# Tuning a nanobody against a HesB-like protein

The target is a HesB-like protein from Bacilli.

Target sequence: MKFSVTSEAAQWFIKELDLKPGGAVKIFTKIYGGIPTVYPSFFLGIAPGNKDDESTAKTVVDDITFYIESGNEWIVDNHDLTVEYNGQDVDYRFSD

Starting nanobody, numbered sequentially rather than by an antibody scheme: QVQLVESGGGLVQAGGSLRLSCAASRRADRIRLSAWFRQAPGKEREFVAKITARLKVTTYGDSVKGRFTISRDNAEYLVYLQMDSLKPEDTAVYYCAASEYYFFGNPAEAYEYWGQGTQVTVSS

Predicted starting complex, target first:
């Protein structure tokens, strides 16, 4: 499993969330339409995080820790996840 | 809890313009994302536009891009939708939505707060 954040996306989060060096961003799932393992309809939420939070899916970009909230790391079990900036908004893509 | 009230809807001729407003009450400082959705009779709710609270980064649905402009006034906790070059296909109930969280994409299910809607009718 691989979890990546591009520098452009990291800069967007730094500015929009007013993050300081050593700050953190938490990514979490919100599910609609059932249990994730049976009905994988979900969206990814974003919030300021705590770099001391445990997670099996962490990366550091531009001195900001990005991580998938504990209990939500299943989204990268079978796919790589990249967080990126598409020229208008932050976005994500899954890849095999 | 946040309460949202839309205003500015009405009847307008094709090619015309209309400006919708969305006022947020109590705890409006907690809002991170604001959006407009619309729903025509017999259709699913459609994303129109969203704006972030701090940097005012905007995203538009394909059907309105270039014609509609979302903006916000952080001092008054107001969100606007300027609708130009209106078409009969723009006829719908327009809803203001808000979230205390950022999220990727434009799923209506992600928004926690919704107004009651304002009718926009575009006649030929």
């Amino acid at each position: 499993m691989k979890f990546s954040v591009t520098s452009e996306a990291a800069q967007w989060f730094i500015k929009e969330l007013d993050l300081k060096p050593g700050g953190a961003v938490k990514i979490f799932t919100k599910i609609y339409g059932g249990i994730p393992t049976v009905y994988p309809s979900f969206f990814l939420g974003i919030a300021p995080g705590n770099k001391d939070d445990e997670s099996t899916a962490k990366t550091v970009v531009d001195d900001i820790t990005f991580y998938i909230e504990s209990g939500n790391e299943w989204i990268v079990d079978n796919h790589d996840l990249t967080v990126e900036y598409n020229g208008q908004d932050v976005d994500y893509r899954f890849s095999d | 809890q946040v309460q949202l009230v839309e205003s500015g809807g009405g009847l307008v001729q094709a090619g015309g313009s209309l400006r919708l407003s969305c006022a947020a009450s109590r705890r409006a400082d907690r809002i991170r994302l604001s959006a407009w959705f619309r729903q025509a009779p017999g259709k699913e709710r459609e994303f129109v536009a969203k704006i972030t609270a701090r940097l005012k980064v905007t995203t538009y649905g394909d059907s309105v891009k270039g014609r509609f402009t979302i903006s916000r006034d952080n001092a008054e906790y107001l969100v606007y939708l300027q609708m130009d070059s209106l078409k009969p296909e723009d006829t719908a109930v327009y809803y203001c939505a808000a979230s205390e969280y950022y999220f990727f994409g434009n799923p209506a299910e992600a928004y926690e707060y919704w107004g009651q809607g304002t009718q926009v009718t575009v006649s030929s």

Nothing here has been tested at the bench: every structure and every effect on binding is a model's prediction.

## Design 1

The nanobody's substitutions are leucine 55 to asparagine and tyrosine 102 to methionine. So, this variant versus the starting design: it is predicted to bind far more weakly.

Leu55, in CDR2, rests against the target's Lys15 and Glu16. Tyr102, in CDR3, lies against target residues Trp12, Glu16, Leu17 and Ile46, hydrogen bonding to Glu16 and pairing backbones with Ile46. Asparagine gives up nonpolar surface, while methionine loses the ring and hydroxyl. Either could matter, but the variant has no reliable pose to inspect.

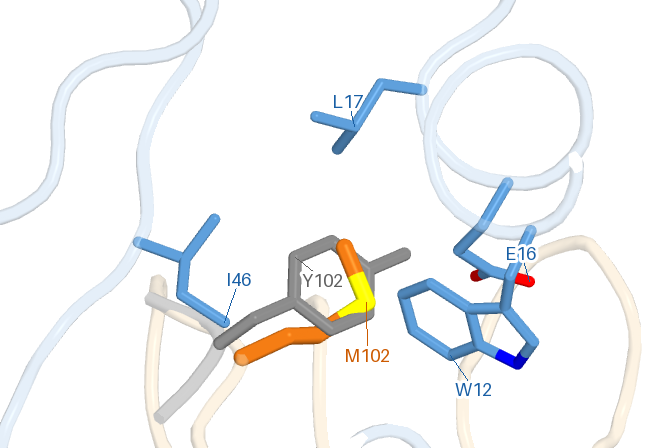
Tyrosine 102 to methionine, overlaid on the earlier pose near Trp12, Glu16, Leu17 and Ile46, with the old side chain gray, the new one orange and target residues blue. Throughout, dashed lines are the polar contacts of just the one model drawn; the text counts only contacts that most of the models share.

## Design 2

Tyrosine 101 goes to phenylalanine and tyrosine 102 to lysine. Versus the starting design, this variant is probably a much weaker binder.

Tyr101, in CDR3, leans on the target's Phe28, and phenylalanine keeps the ring for that job. Lysine is more drastic, bringing a charge to a spot beside the target's nonpolar Trp12 and Ile46. That makes it a plausible culprit, though the complex is too uncertain to confirm it.

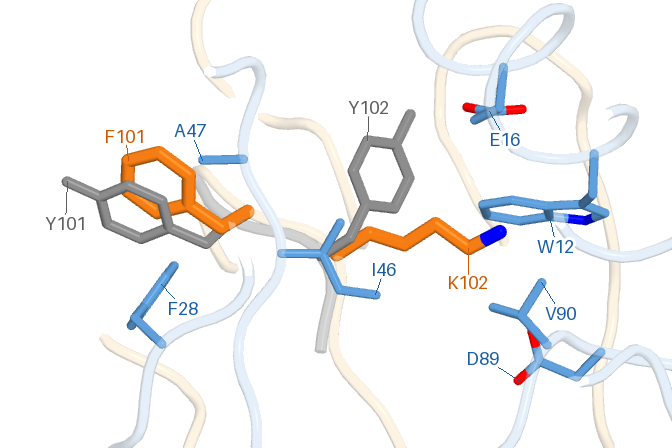
Tyrosine 101 to phenylalanine and tyrosine 102 to lysine, overlaid on the earlier pose near the target's Trp12, Glu16, Phe28 and Ile46.

## Design 3

For the binder carrying leucine 55 to tyrosine and proline 107 to phenylalanine, predicted association is strongly disfavored relative to the starting design.

Leu55 sits against the target's Lys15 and Glu16 helix, and Pro107, in CDR3, against its Phe43. Both replacements add bulk, and losing proline also loosens the loop's backbone. Crowding or flexibility could be responsible, but no dependable binding mode emerges.

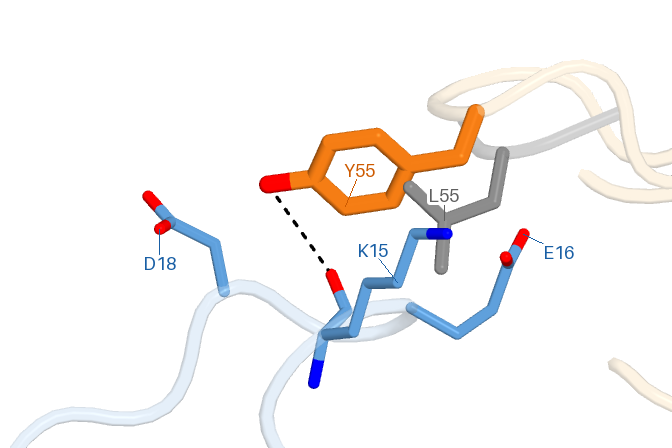
Leucine 55 to tyrosine beside the target's Lys15, Glu16 and Asp18.

## Design 4

Arginine 32 goes to glycine and glutamate 109 to serine. One would expect this variant to bind far more weakly than the starting design.

The nanobody's Arg32, in CDR1, only grazes the target's Leu17 and Pro48, while Glu109, in CDR3, rests on the target's Tyr32. Such modest contacts do not explain why the model can no longer place the binder with confidence. The long side chains may help shape the loops.

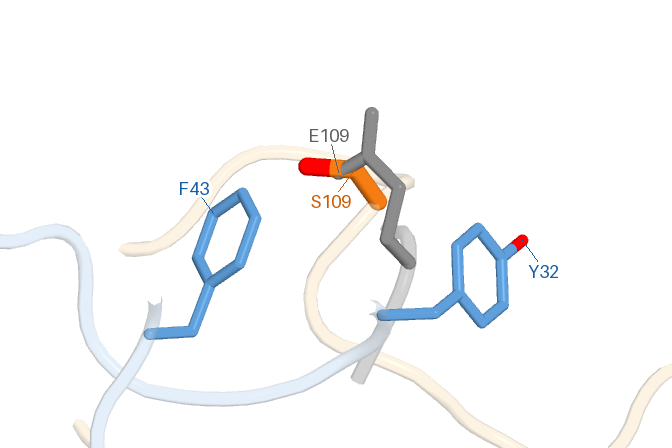
Glutamate 109 to serine beside the target's Tyr32 and Phe43.

## Design 5

The variant with leucine 55 to phenylalanine and tyrosine 101 to leucine, set against the starting design, is predicted to be a much weaker binder.

Position 55 gains a rigid ring beside the target's Lys15 and Glu16, while position 101 loses the ring that meets the target's Phe28. Both new residues are hydrophobic, so shape may matter more than greasiness here. The new contacts cannot be resolved.

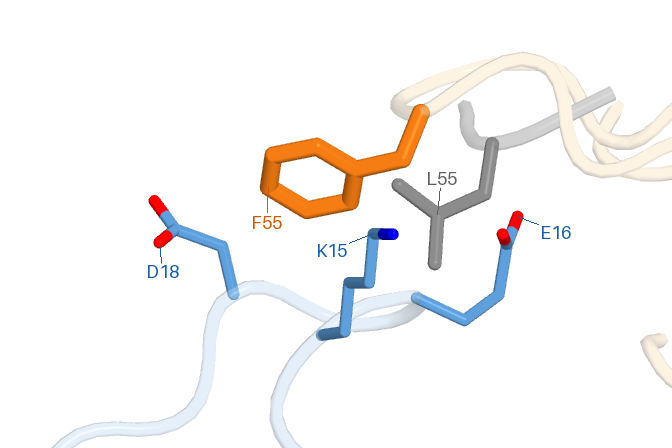
Leucine 55 to phenylalanine near the target's Lys15, Glu16 and Asp18.

## Design 6

Threonine 59 goes to tyrosine and tyrosine 102 to aspartate. So, this variant versus the starting design: predicted binding is far weaker.

Thr59, in CDR2, just brushes the target's Gln88 and Asp89. Aspartate at 102 would put a negative charge among nonpolar groups and near the target's acidic Glu16, which accepted tyrosine's hydrogen bond. That looks the costlier change, although the variant's pose is unsettled.

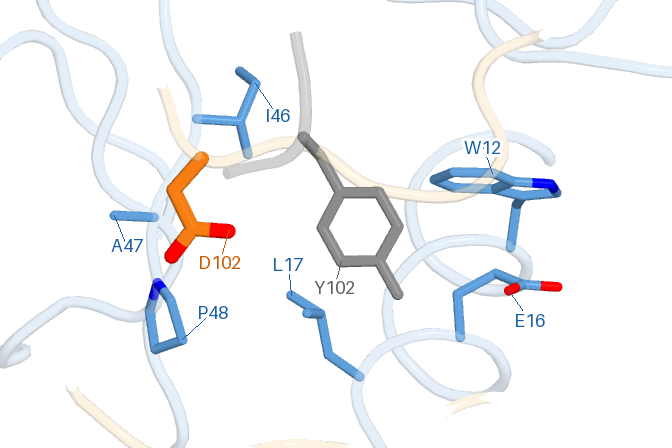
Tyrosine 102 to aspartate near the target's Trp12, Glu16, Leu17 and Ile46.

## Design 7

Threonine 52 goes to asparagine and tyrosine 101 to phenylalanine. Versus the starting design, this variant is probably a far weaker binder.

Thr52, in CDR2, fits against the target's Trp12 and Glu16 and hydrogen bonds to the latter. Asparagine can also donate a hydrogen bond, but with a different reach. Phe101 appeared in design 2 as well, so its missing hydroxyl cannot be dismissed. With no trustworthy complex, both remain suspects.

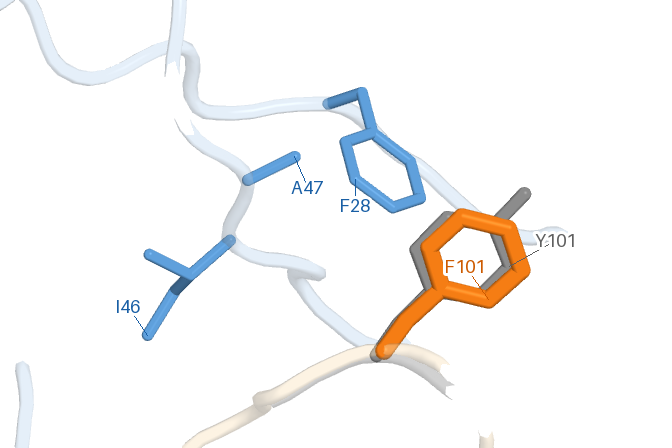
Tyrosine 101 to phenylalanine, overlaid on the earlier pose near the target's Phe28, Ile46 and Ala47.

## Design 8

For the binder carrying arginine 54 to tyrosine and phenylalanine 104 to tyrosine, modelled association is heavily disfavored relative to the starting design.

Arg54, in CDR2, forms a salt bridge with the target's Asp18 and hydrogen bonds to Lys15 and Glu16. Phe104, in CDR3, nestles among target residues Phe13, Leu44, Ile46, Val83, Val90, Asp91 and Tyr92. The substitutions remove a paired charge and bring a hydroxyl to a mostly hydrophobic pocket. Either might explain why the prediction fails to settle.

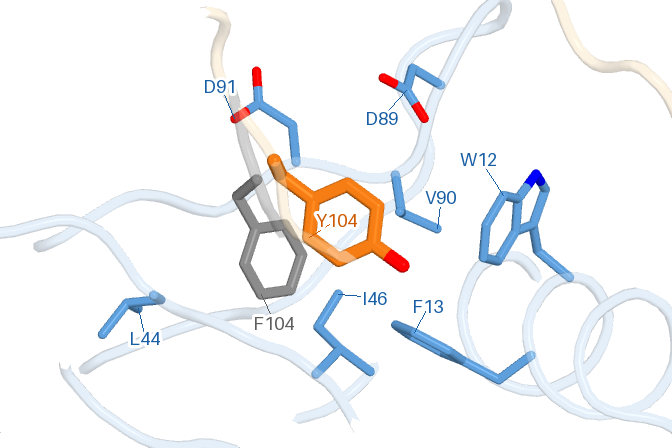
Phenylalanine 104 to tyrosine, overlaid on the earlier pose among the target's Phe13, Leu44, Ile46 and Val90.

## Design 9

Tyrosine 102 goes to valine and alanine 110 to glycine. One would expect this variant to bind much more weakly than the starting design.

Valine is short and branches close to the backbone, so it may not cover the target's Trp12 and Ile46 as tyrosine does. Glycine removes the CDR3 methyl group that meets the target's Phe43. No convincing pose is available to separate these effects.

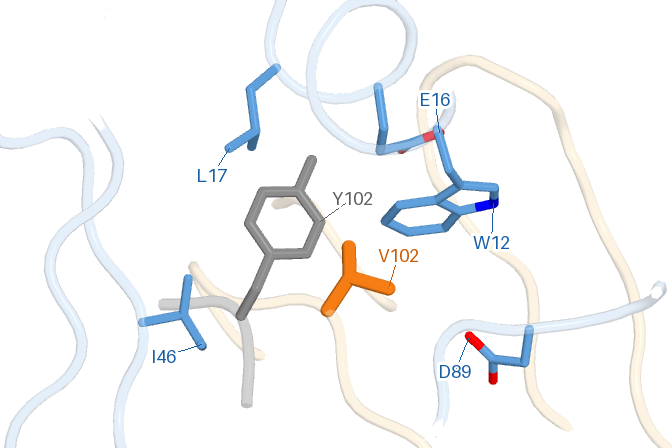
Tyrosine 102 to valine near the target's Trp12, Glu16, Leu17 and Ile46.

## Design 10

The variant with threonine 59 to lysine and tyrosine 102 to asparagine, set against the starting design, is a far weaker binder in the prediction.

Lysine could in principle reach the target's Asp89, which Thr59 skims, but the model gives no credible arrangement showing this. Asparagine at 102 is small and polar, probably a poor partner for the target's Trp12 and Ile46.

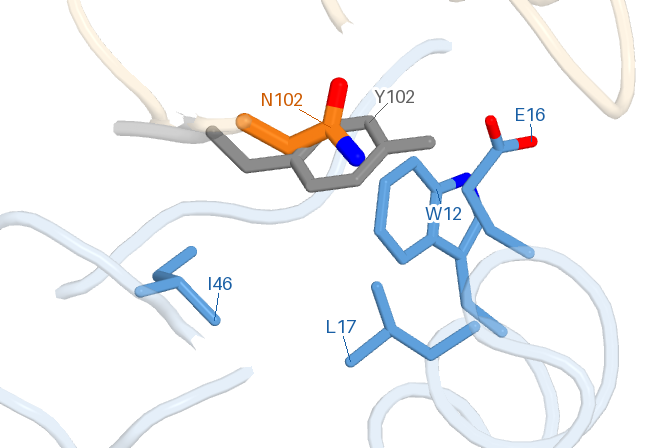
Tyrosine 102 to asparagine, overlaid on the earlier pose near the target's Trp12, Glu16, Leu17 and Ile46.

## Design 11

Leucine 55 goes to alanine and alanine 110 to valine. So, this variant versus the starting design: it is computed to bind far more weakly.

Alanine trims the side chain lying on the target's Lys15 and Glu16, while valine adds bulk next to its Phe43. A gap at one site or crowding at the other is plausible, though the binder's placement is too doubtful to tell.

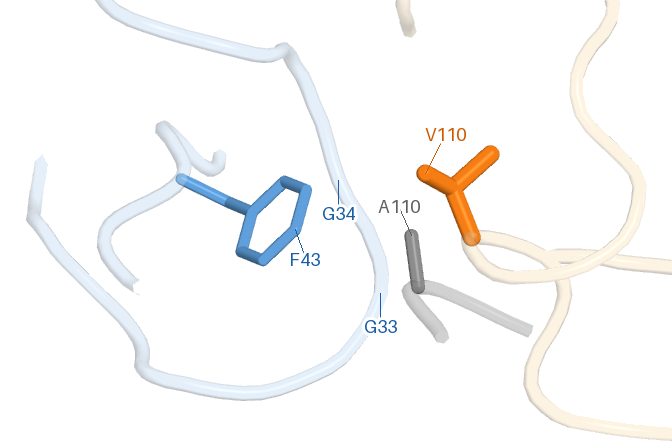
Alanine 110 to valine near the target's Gly33, Gly34 and Phe43.

## Design 12

Phenylalanine 104 goes to tryptophan and alanine 110 to glycine. Versus the starting design, this variant is probably the stronger binder.

Trp104 keeps phenylalanine's pocket contacts and its backbone pairing with the target's Leu44, and adds a hydrogen bond to the backbone of the target's Val90. Tryptophan suits such a site because it combines a broad nonpolar ring with an NH donor. Gly110 makes only faint contact with the target's Phe43.

Elsewhere, the nanobody's Leu55 and Val57 now reach the target's Trp12, and Val57 also meets Asp89, while the salt bridge from the nanobody's Lys50 to Asp89 disappears. Both substitutions carry forward in the best design so far.

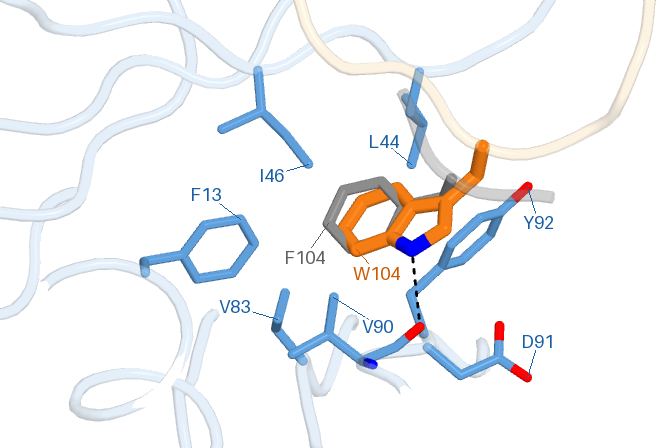
Phenylalanine 104 to tryptophan among the target's Phe13, Leu44, Ile46, Val83, Val90 and Tyr92.

## Design 13

For the binder carrying tryptophan 104 to phenylalanine and alanine 108 to proline, predicted association is disfavored relative to the best design so far, design 12.

Phe104 loses the hydrogen bond to the target's Val90 and the contacts with its Phe13 and Val83. The nanobody's Val57 also lets go of the target's Trp12 and Asp89. Neither residue at 108 touches the target consistently. This points to the value of tryptophan, although proline could act by reshaping CDR3.

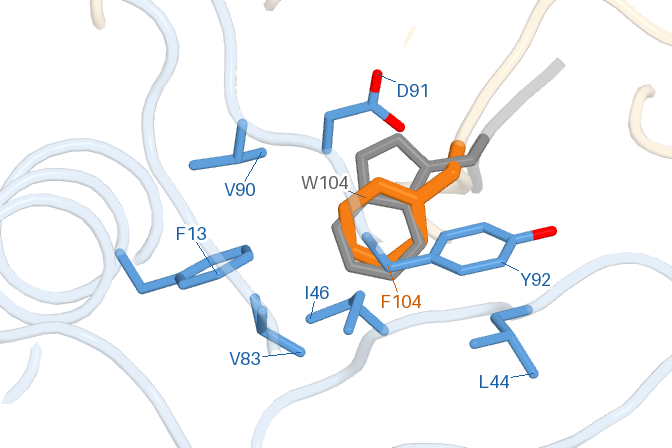
Tryptophan 104 to phenylalanine among the target's Phe13, Leu44, Ile46, Val83, Val90 and Tyr92.

## Design 14

Arginine 54 goes to tryptophan and tyrosine 101 to aspartate. One would expect this variant to bind far more weakly than the best design so far.

Tryptophan cannot replace arginine's salt bridge to the target's Asp18, and aspartate offers the target's Phe28 a charge in place of a ring. Both look like chemical mismatches, and the model finds no firm docking position.

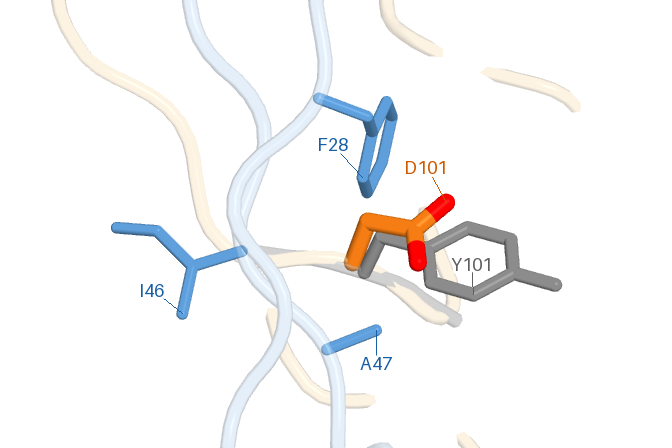
Tyrosine 101 to aspartate, overlaid on the earlier pose near the target's Phe28, Ile46 and Ala47.

## Design 15

The variant with tyrosine 102 to arginine and proline 107 to tryptophan, set against the best design so far, is predicted to be a much weaker binder.

In design 12, Tyr102 contacts the target's Trp12, Ile46 and Val90 and hydrogen bonds to Asp89. Arginine might pair with that aspartate, but would bring charge to nonpolar neighbors. Tryptophan at 107 may crowd the target's Phe43. The pose is too uncertain to check either idea.

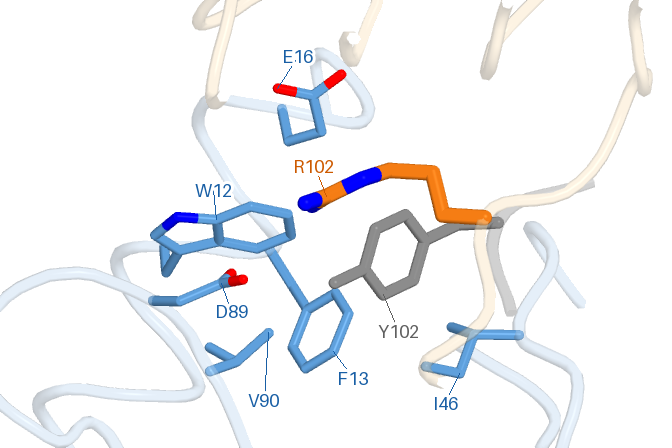
Tyrosine 102 to arginine, overlaid on the earlier pose near the target's Trp12, Ile46, Asp89 and Val90.

## Design 16

Alanine 53 goes to aspartate and tyrosine 102 to leucine. So, this variant versus the best design so far: it is predicted to bind far more tightly.

Asp53, in CDR2, keeps alanine's backbone hydrogen bond to the target's Glu16. Leu102 retains the contacts with the target's Trp12 and Ile46 and the backbone pairing with Ile46, but gives up Val90 and the hydrogen bond to Asp89.

The contacts alone do not explain so large a gain. Leucine may simply fit this nonpolar spot more comfortably. Methionine and valine fared badly there, but with different partner substitutions and before Trp104 was present. Both substitutions carry forward in the new best design so far.

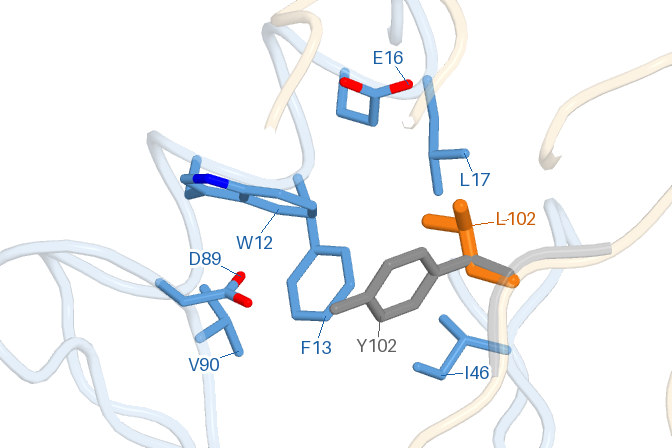
Tyrosine 102 to leucine near the target's Trp12, Ile46, Asp89 and Val90.

## Design 17

Leucine 102 goes to tyrosine and tryptophan 104 to phenylalanine. Versus the best design so far, this variant is probably a much weaker binder.

Tyr102 regains its original contacts with the target's Glu16 and Leu17, including the hydrogen bond to Glu16. Phe104 stays in the pocket but loses the bond to the target's Val90, and the nanobody's Arg32 slips off the target's Pro48. Asp53 and Gly110 remain, so they cannot sustain the predicted gain by themselves. Leu102 and Trp104 matter as a pair, with their separate shares unknown.

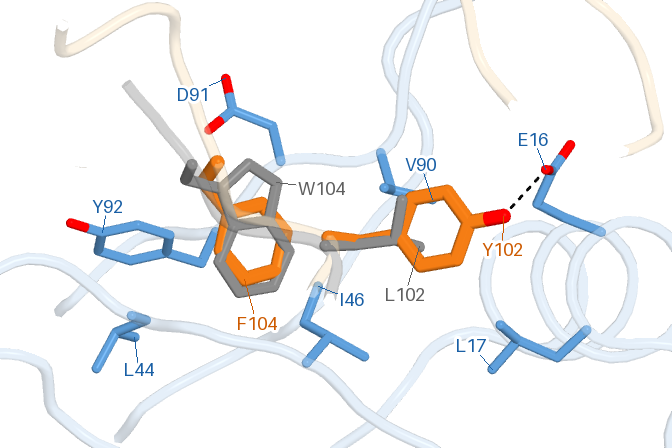
Leucine 102 to tyrosine and tryptophan 104 to phenylalanine near the target's Glu16, Leu44, Ile46 and Val90.

## Design 18

For the binder carrying arginine 54 to proline and phenylalanine 103 to tyrosine, predicted association is strongly disfavored relative to the best design so far.

Proline removes the charge that pairs with the target's Asp18, and it has no backbone NH to offer Glu16. Tyrosine adds a hydroxyl to the CDR3 ring resting on the target's Phe43. Proline seems the harsher change, but no well-defined complex emerges to confirm it.

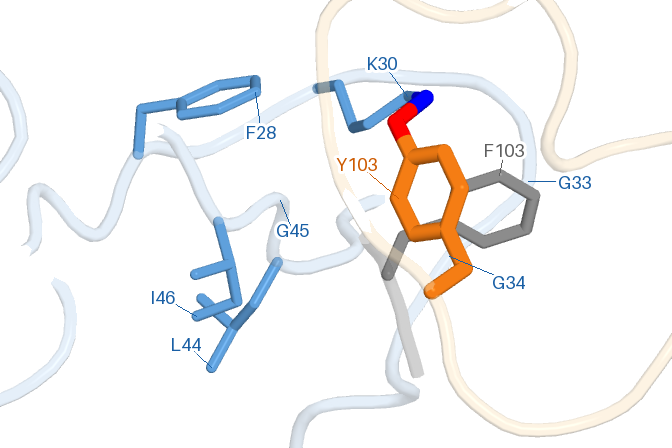
Phenylalanine 103 to tyrosine near the target's Phe28, Lys30, Leu44 and Gly45.

## The best design overall

Design 16 comes out on top, with a confidently modelled interface and far tighter predicted binding than the start. It carries alanine 53 to aspartate, tyrosine 102 to leucine, phenylalanine 104 to tryptophan and alanine 110 to glycine.

Final sequence: QVQLVESGGGLVQAGGSLRLSCAASRRADRIRLSAWFRQAPGKEREFVAKITDRLKVTTYGDSVKGRFTISRDNAEYLVYLQMDSLKPEDTAVYYCAASEYLFWGNPAEGYEYWGQGTQVTVSS

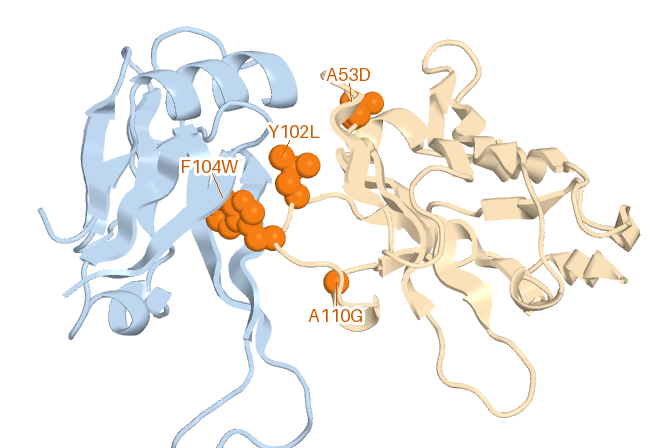
The final complex, with the target pale blue, the binder pale orange and side chains that differ from the start as orange spheres.

## What this target wants

The predictions favor a hydrophobic CDR3 that pairs its backbone with the target's strand at Leu44 and Ile46. Tryptophan at binder position 104 fills the neighboring pocket and hydrogen bonds to the backbone of Val90, while leucine at 102 covers Trp12 and Ile46. Around them, the binder keeps the rings of Tyr101 against the target's Phe28 and Phe103 against its Phe43, with compact Pro107 beside the target's Tyr32 and Phe43.

On the target's helix, the predictions favor CDR2 hydrogen bonds to Glu16 from Thr52 and the backbone of positions 53 to 55. Arg54 supplies a positive charge for the target's Asp18, and Leu55 and Val57 offer nonpolar surface to its Trp12.

The changes to avoid appear to be charged or small polar residues at 102, replacing Arg54, Leu55 or Tyr101, and large rings at 107. Every substitution was tried alongside another, so these warnings are inferences from pairs.